Client: What is the target, and where does the binder sit?

Consultant: It is a MIP18 family-like domain-containing protein from Sulfolobaceae, possibly just one domain of it. The site is mostly helical, mixing aliphatic and aromatic side chains with charged ones.

Client: Here is the target sequence: MKEKVVEILRQIYDPEIPINIYDLGLVREIRIEGKRIFVRLIFTANKGCTLADLVAVQVKYKLMKVFPDYNVEVKSDFNEEWNIGYATETGRLMLEEIYGKDAVEVLVNKTKIEELVSTNKVKLENFDPREYMRKAVEERYKKFREWYDKHKI

And here is the starting minibinder, 90 residues long: MSEKVKEKFFKAAFEVFKIYDKLYEKSIEKGDKKLAKKIYEKHKDKINNAFKELDKFVKSIAKNPNDEEYIDMASNLATALTLIKIIFKQ

Backbone model:
């Protein structure tokens, strides 16, 4: 059950960092008790309330769709600071692929983990994180254009 | 959700995607970042208004999140606005 909830959360992406919210470490608590699913979210840096609300809406909708007999509660916690140590191993590797190992090590400085620095990684050459984000939005933009053309406001 | 909130959101979204198309063409395809920045500054008020309309739209969806198409449209606009602010504003 919890594994299926995690799979659904991995389909939801942060609007500023093109990594799913689970692997990025934004999901701090998942509790399934009877017919209740509770999810507690945090956000990177000082993310605006609008973008945070949008992530929470996506979580609630997708879980309600898959678990229609459950009461789904989503809490946005703006008091807990995101920490790079919250990211899963997969999320950390994605951050390194997108931003480069040097940039990710700057984020790790305060919580330095010497053993992890020696981990092998695939280095992407000629990689620009802004270009990566732009490519990620292209497909979403195409969907909006198709929808708009169909509904012709 | 009220028809007024929907109408304002979709009007704002349409304007932003026209601006995004122009910014993408000038900055990315043609490499003319100077012109792209000028276009951004010309339309800054429309971009800021779209953030306001997105906020209203998202708040309305949150009351009863039952329409995937509206959630997707909100996500698409949010991504486009974020990219405009981070990449083309420079």
């Amino acid at each position: 059950m919890k594994e299926k909830v995690v799979e659904i959360l991995r389909q939801i992406y942060d609007p500023e960092i093109p990594i799913n919210i689970y692997d990025l470490g934004l999901v701090r608590e998942i509790r399934i008790e009877g017919k209740r699913i509770f999810v507690r979210l945090i956000f990177t840096a000082n993310k605006g309330c609008t973008l945070a609300d949008l992530v929470a809406v996506q979580v609630k909708y997708k879980l309600m769709k898959v678990f229609p007999d459950y009461n789904v509660e989503v809490k946005s916690d703006f008091n807990e600071e995101w920490n790079i140590g919250y990211a899963t191993e997969t999320g950390r590797l994605m951050l390194e692929e997108i931003y480069g190992k040097d940039a990710v090590e700057v984020l790790v400085n305060k919580t330095k983990i010497e053993e992890l620095v020696s981990t092998n990684k695939v280095k992407l050459e000629n990689f620009d994180p802004r270009e990566y984000m732009r490519k990620a939005v292209e497909e979403r933009y195409k969907k909006f254009r198709e929808w708009y053309d169909k509904h012709k406001i | 959700m009220s028809e007024k909130v929907k109408e304002k959101f979709f009007k704002a979204a349409f304007e932003v995607f026209k601006i995004y198309d122009k910014l993408y063409e000038k900055s990315i395809e043609k490499g003319d970042k100077k012109l792209a920045k000028k276009i951004y500054e010309k339309h800054k008020d429309k971009i800021n208004n779209a953030f306001k309309e997105l906020d209203k739209f998202v708040k309305s969806i949150a009351k009863n999140p039952n329409d995937e198409e509206y959630i997707d449209m909100a996500s698409n606009l949010a991504t486009a606005l974020t990219l405009i602010k981070i990449i083309f504003k420079q």

How do they meet?

Consultant: Binder helix 1 lies against the target's Tyr141, Phe144, Trp147 and Tyr148. Helix 2 meets the target around Thr50, while helix 3 reaches from target Tyr61 across to Arg140 and Val137. All structures and binding effects here are computed with a model rather than measured.

Client: The first candidate changes binder asparagine 76 to serine. What happens?

Consultant: It gives a predicted gain. In helix 3, Asn76 rests against target Arg140 and Phe144, whereas serine keeps only Arg140. Binder Leu83 also trades target Arg134 for Met133. A smaller side chain may let the helix settle more comfortably. This becomes the incumbent, the design on which further substitutions are made.

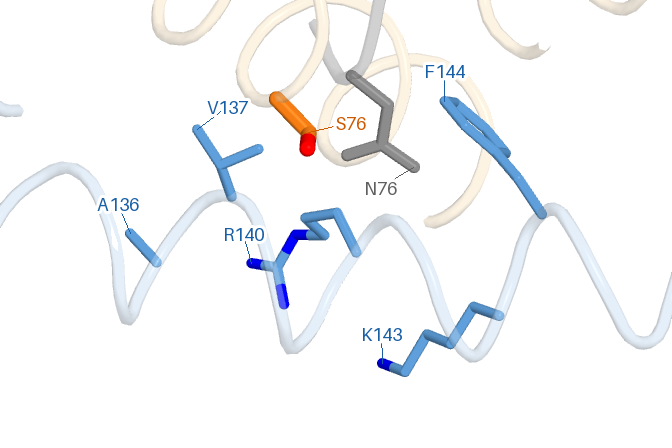
Asparagine 76 to serine near target Arg140 and Phe144, with the old side chain gray, the new one orange and target residues blue. Dashes in these pictures mark polar contacts in a single prediction; the text goes by what most predictions agree on, which may be fewer bonds.

Client: What about phenylalanine 14 to tyrosine with aspartate 55 to tyrosine?

Consultant: Predicted binding is much weaker, so the incumbent stays. Binder position 14, in helix 1, keeps target Tyr148 but loses Tyr141. In helix 2, Tyr55 still touches target Thr50 but lacks the aspartate's hydrogen bond to it. Either the added hydroxyl at 14 or the bulk at 55 could be responsible.

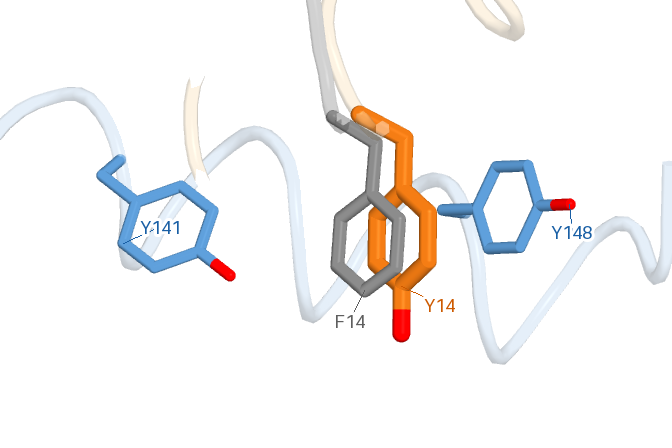
Phenylalanine 14 to tyrosine, with target Tyr141 and Tyr148.

Client: And phenylalanine 17 to tyrosine with threonine 82 to valine?

Consultant: That pair is predicted to be advantageous, and both are carried forward. Tyr17 in helix 1 stays against target Tyr141 and Phe144, though it leaves Val137. Val82 in helix 3 meets target Glu16 as threonine does, and a backbone hydrogen bond appears between binder Ser75 and target Arg140. The contacts do not reveal which substitution helps.

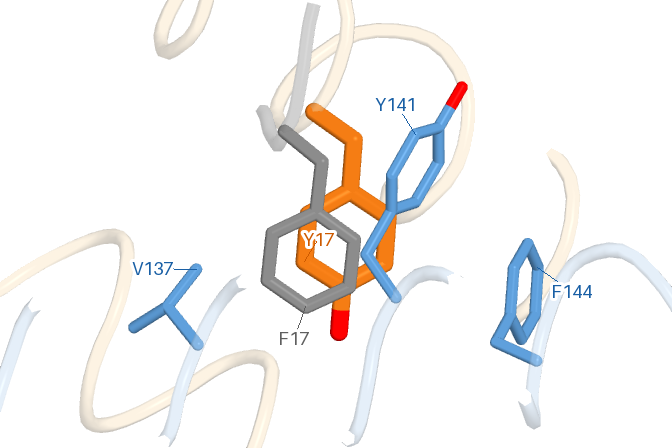
Phenylalanine 17 to tyrosine among target Val137, Tyr141 and Phe144.

Client: How does phenylalanine 10 to leucine fare?

Consultant: It is predicted to be tolerated, with no clear change. This helix 1 position retains target Trp147 and Ile153 but no longer reaches Phe144 or Tyr148. New contacts elsewhere, with target Val57 and Lys60, may compensate. The incumbent keeps Phe10.

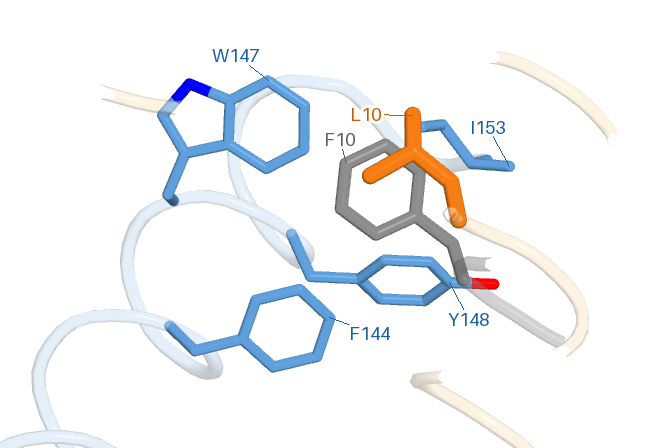
Phenylalanine 10 to leucine, with target Phe144, Trp147, Tyr148 and Ile153.

Client: What of glutamate 68 to methionine with glutamate 69 to leucine?

Consultant: That is a predicted loss, and neither is kept. In helix 3, Glu68 forms a salt bridge with target Lys65, and Glu69 a hydrogen bond with target Trp147. The replacements still lie against target Tyr61 and Trp147, respectively, but cannot make those polar links. A new salt bridge from binder Asp72 to target Lys143 apparently falls short of replacing them.

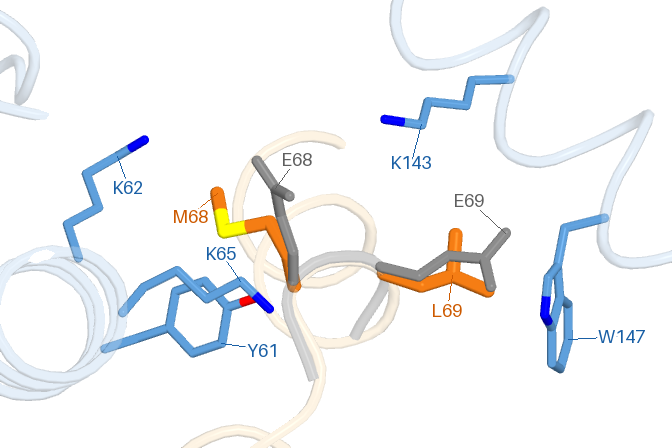
Glutamate 68 to methionine and glutamate 69 to leucine, near target Tyr61, Lys65 and Trp147.

Client: Suppose we change tyrosine 20 to isoleucine and leucine 54 to phenylalanine?

Consultant: By the model, this candidate is far less likely to bind. In the incumbent, which stands, Tyr20 of helix 1 covers target Val137 and Leu54 of helix 2 meets target Thr50. The candidate has no reliable placement on the target, so a gap at 20 or crowding at 54 is only conjecture.

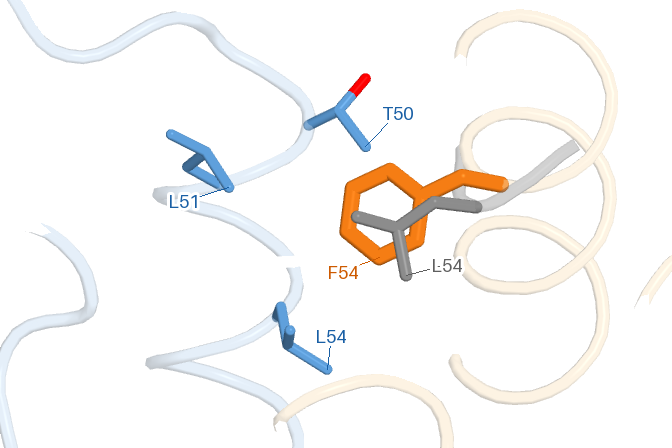
Binder leucine 54 to phenylalanine, beside the target's Thr50, Leu51 and Leu54.

Client: And alanine 13 to valine with aspartate 55 to lysine?

Consultant: The predicted loss is large, and both are dropped. Val13 in helix 1 preserves alanine's contact with target Phe144. Lysine removes the like-charge pairing between binder Asp55 and target Asp53, which sounds helpful, but it only grazes target Thr50 and loses the hydrogen bond. Poorer fit there may matter, as may valine's extra bulk.

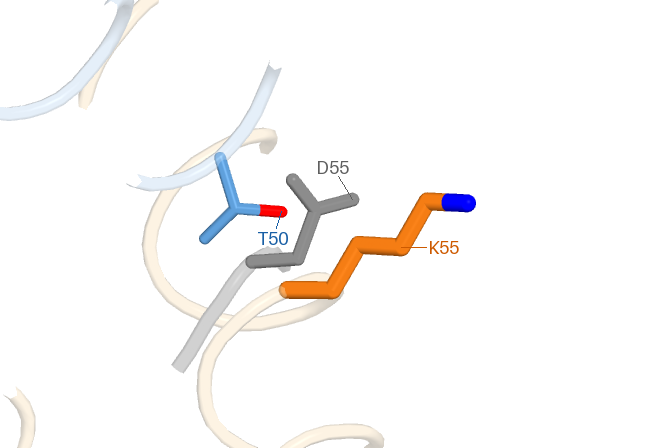
Aspartate 55 to lysine beside target Thr50.

Client: What does aspartate 72 to lysine do?

Consultant: Predicted binding is about the same, so Asp72 stays. This helix 3 aspartate hardly reaches target Arg140, while lysine puts a positive charge near target Lys143. Binder Glu69 also loses its hold on target Trp147, which suggests that link is dispensable.

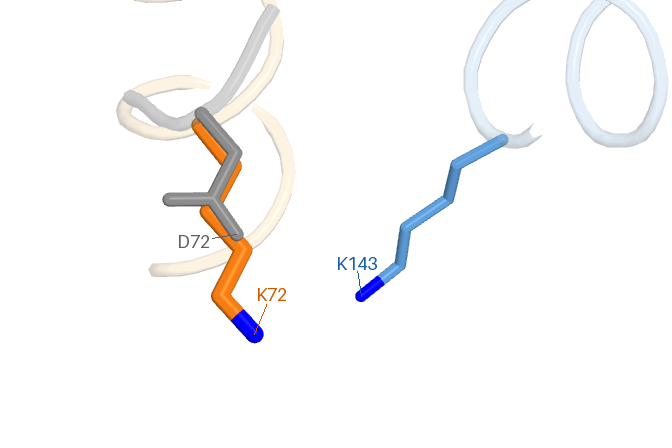
Aspartate 72 to lysine beside target Lys143.

Client: How about isoleucine 71 to leucine with alanine 80 to lysine?

Consultant: Together they are predicted to be damaging, leaving the incumbent in place. Both sit in helix 3. Leu71 meets the same target residues as isoleucine: Val57, Gln58 and Tyr61. Ala80 nestles against target Val137, but lysine finds no lasting partner. A long, charged chain plausibly suits that nonpolar spot poorly, though its effect is not isolated.

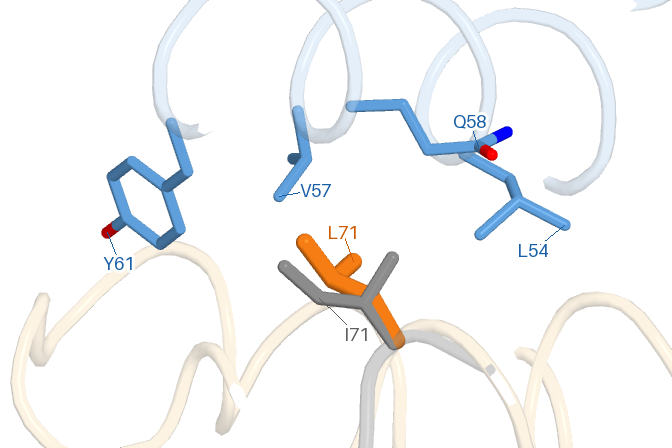
Isoleucine 71 to leucine near target Val57, Gln58 and Tyr61, with the old binder laid onto the new pose.

Client: And proline 65 to glutamate with alanine 80 to leucine?

Consultant: Predicted binding is far weaker, and neither is adopted. The incumbent's Pro65, in the loop before helix 3, leans on target Lys60, and its Ala80 on target Val137. The candidate's position is too uncertain to assign contacts. A looser loop or crowding at 80 could each explain the result.

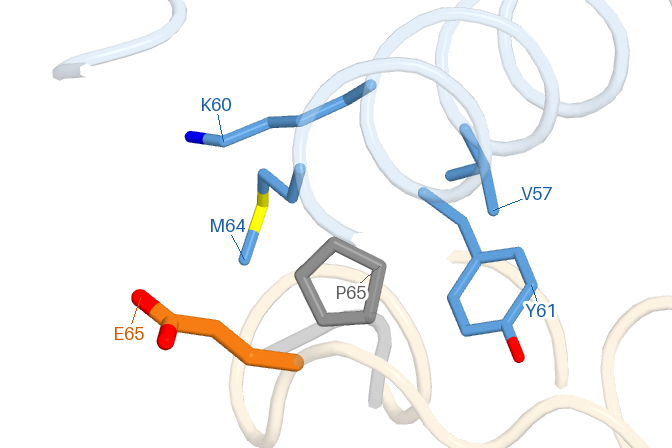
Proline 65 to glutamate near target Lys60 and Met64, with the variant laid onto the earlier design's pose.

Client: What follows from aspartate 67 to tyrosine with isoleucine 86 to valine?

Consultant: A large predicted loss, so the incumbent holds. Binder Asp67, in the loop, only brushes target Tyr61, as Ile86 in helix 3 does target Arg130. Neither replacement keeps a persistent contact. Hydrogen bonds from binder Ser75 and Thr79 to target Arg140 vanish, but they also vanish in the tolerated Leu10 candidate, so the contacts do not explain a loss this big.

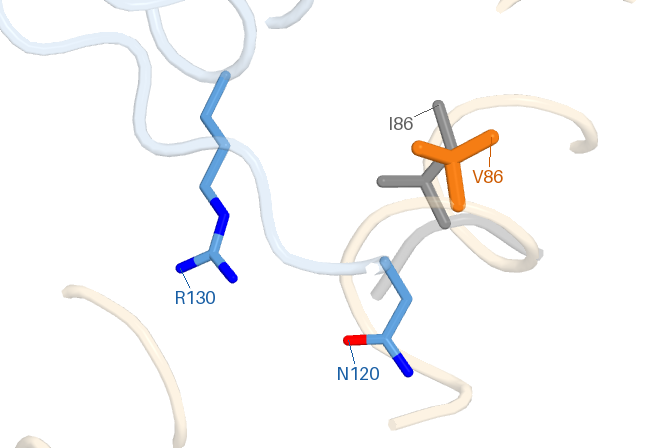
Isoleucine 86 to valine, with target Asn120 and Arg130.

Client: What about aspartate 55 to isoleucine with alanine 62 to serine?

Consultant: They are predicted to be severely damaging and are set aside. Both lie in helix 2. Ile55 gives up the hydrogen bond and most contact with target Thr50. Ser62 skims target Val57, as alanine does, and also Asp53. The whole binder shifts, and its Leu54 leaves target Thr50, suggesting that this helix no longer seats well.

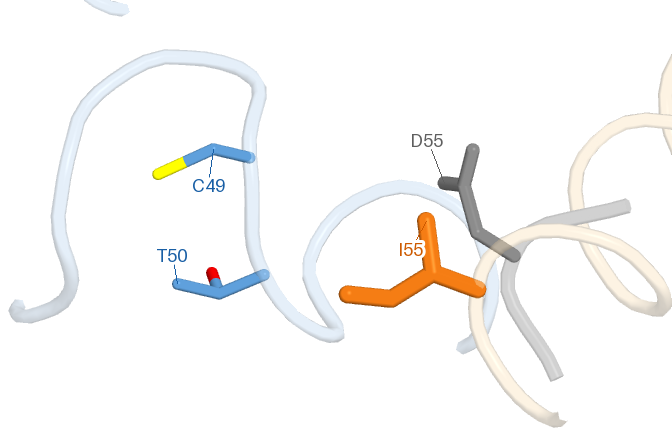
Aspartate 55 to isoleucine near target Cys49 and Thr50.

Client: And phenylalanine 14 to leucine with serine 75 to valine?

Consultant: This candidate is more likely to bind, by the model, and becomes the incumbent. Leu14 keeps target Phe144 and exchanges Arg145 for Tyr148. In helix 3, Ser75 offers just a backbone hydrogen bond with target Arg140, whereas valine fits against target Leu54, Gln58 and Arg140. Binder Ala74 also reaches target Leu54, and binder Asp72 pairs with target Lys143, although binder Thr79 loses its hydrogen bond. Better nonpolar filling is a plausible cause, but neither substitution can take sole credit.

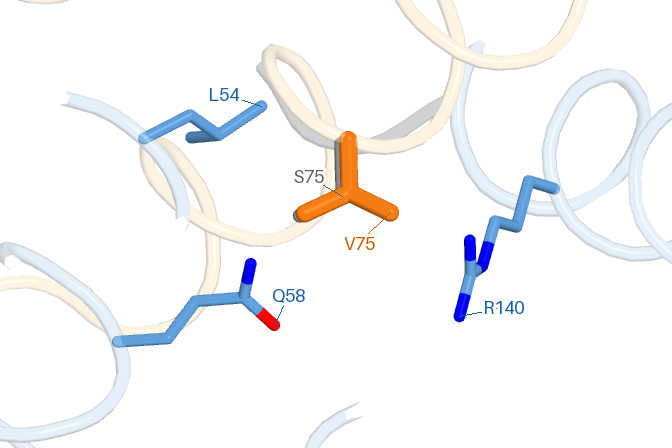
Serine 75 to valine among target Leu54, Gln58 and Arg140.

Client: How does aspartate 67 to asparagine with aspartate 72 to glutamate compare?

Consultant: The prediction is essentially unchanged, and so is the incumbent. Binder position 67 remains at the fringe of target Tyr61. Glu72 loses the salt bridge to target Lys143, while binder Ser76 gains a hydrogen bond to the backbone of target Arg140, perhaps an even trade.

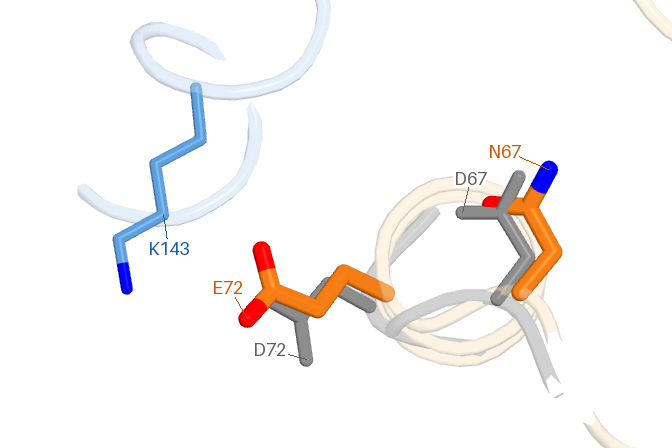
Aspartate 72 to glutamate and aspartate 67 to asparagine, with target Lys143.

Client: And glutamate 7 to arginine with aspartate 55 to alanine?

Consultant: The pair is predicted to be tolerated, without a gain to carry forward. In helix 1, either residue at 7 lies against target Ile153. Ala55 stays against target Thr50, shedding both the hydrogen bond and the repulsion from target Asp53. Unless Arg7 compensates, close fit at 55 may matter more than the hydrogen bond itself.

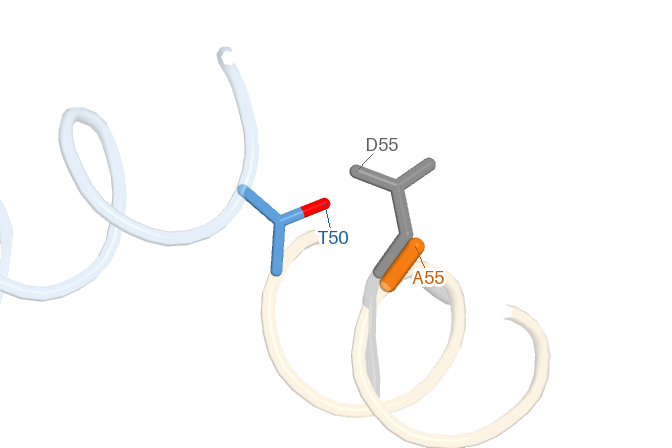
Aspartate 55 to alanine beside target Thr50.

Client: Which design is best overall?

Consultant: The incumbent, whose predicted binding is much stronger than the start's, with a confidently modelled interface. It combines phenylalanine 14 to leucine, phenylalanine 17 to tyrosine, serine 75 to valine, asparagine 76 to serine and threonine 82 to valine.

Its sequence is: MSEKVKEKFFKAALEVYKIYDKLYEKSIEKGDKKLAKKIYEKHKDKINNAFKELDKFVKSIAKNPNDEEYIDMAVSLATALVLIKIIFKQ

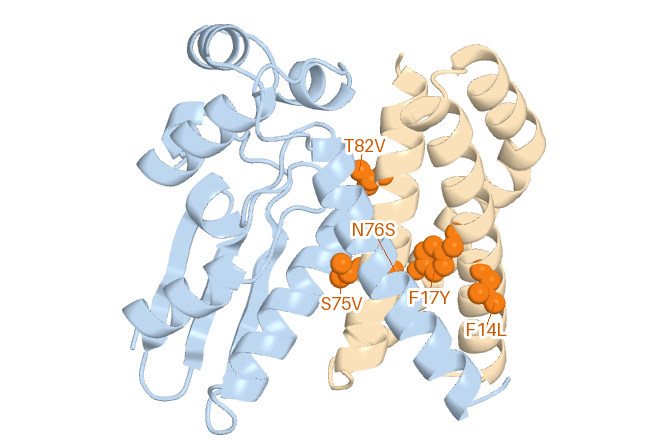
The final complex, with the target pale blue, the binder pale orange and side chains that differ from the start as orange spheres.

Client: So what does this target want from a binder?

Consultant: The predictions favor an aromatic and aliphatic face on helix 1, with binder positions 10, 14, 17 and 20 covering the target from Val137 to Ile153. On helix 3, they favor a small serine at 76, the only gain traced to a single substitution, and nonpolar side chains at 71 and 75 against target Val57 and Leu54. Binder glutamates at 68 and 69, facing target Lys65 and Trp147, are preferred to a hydrophobic pair.

The cautions come from paired substitutions, so they are less certain. The predictions favor keeping the binder's Tyr20, Leu54, Pro65 and Ile86, and avoiding tyrosine at 67. They also favor compact residues opposite target Thr50 and Val137: aspartate or alanine at binder position 55, and alanine at 80. Every candidate with something bulkier at either position shows a predicted loss.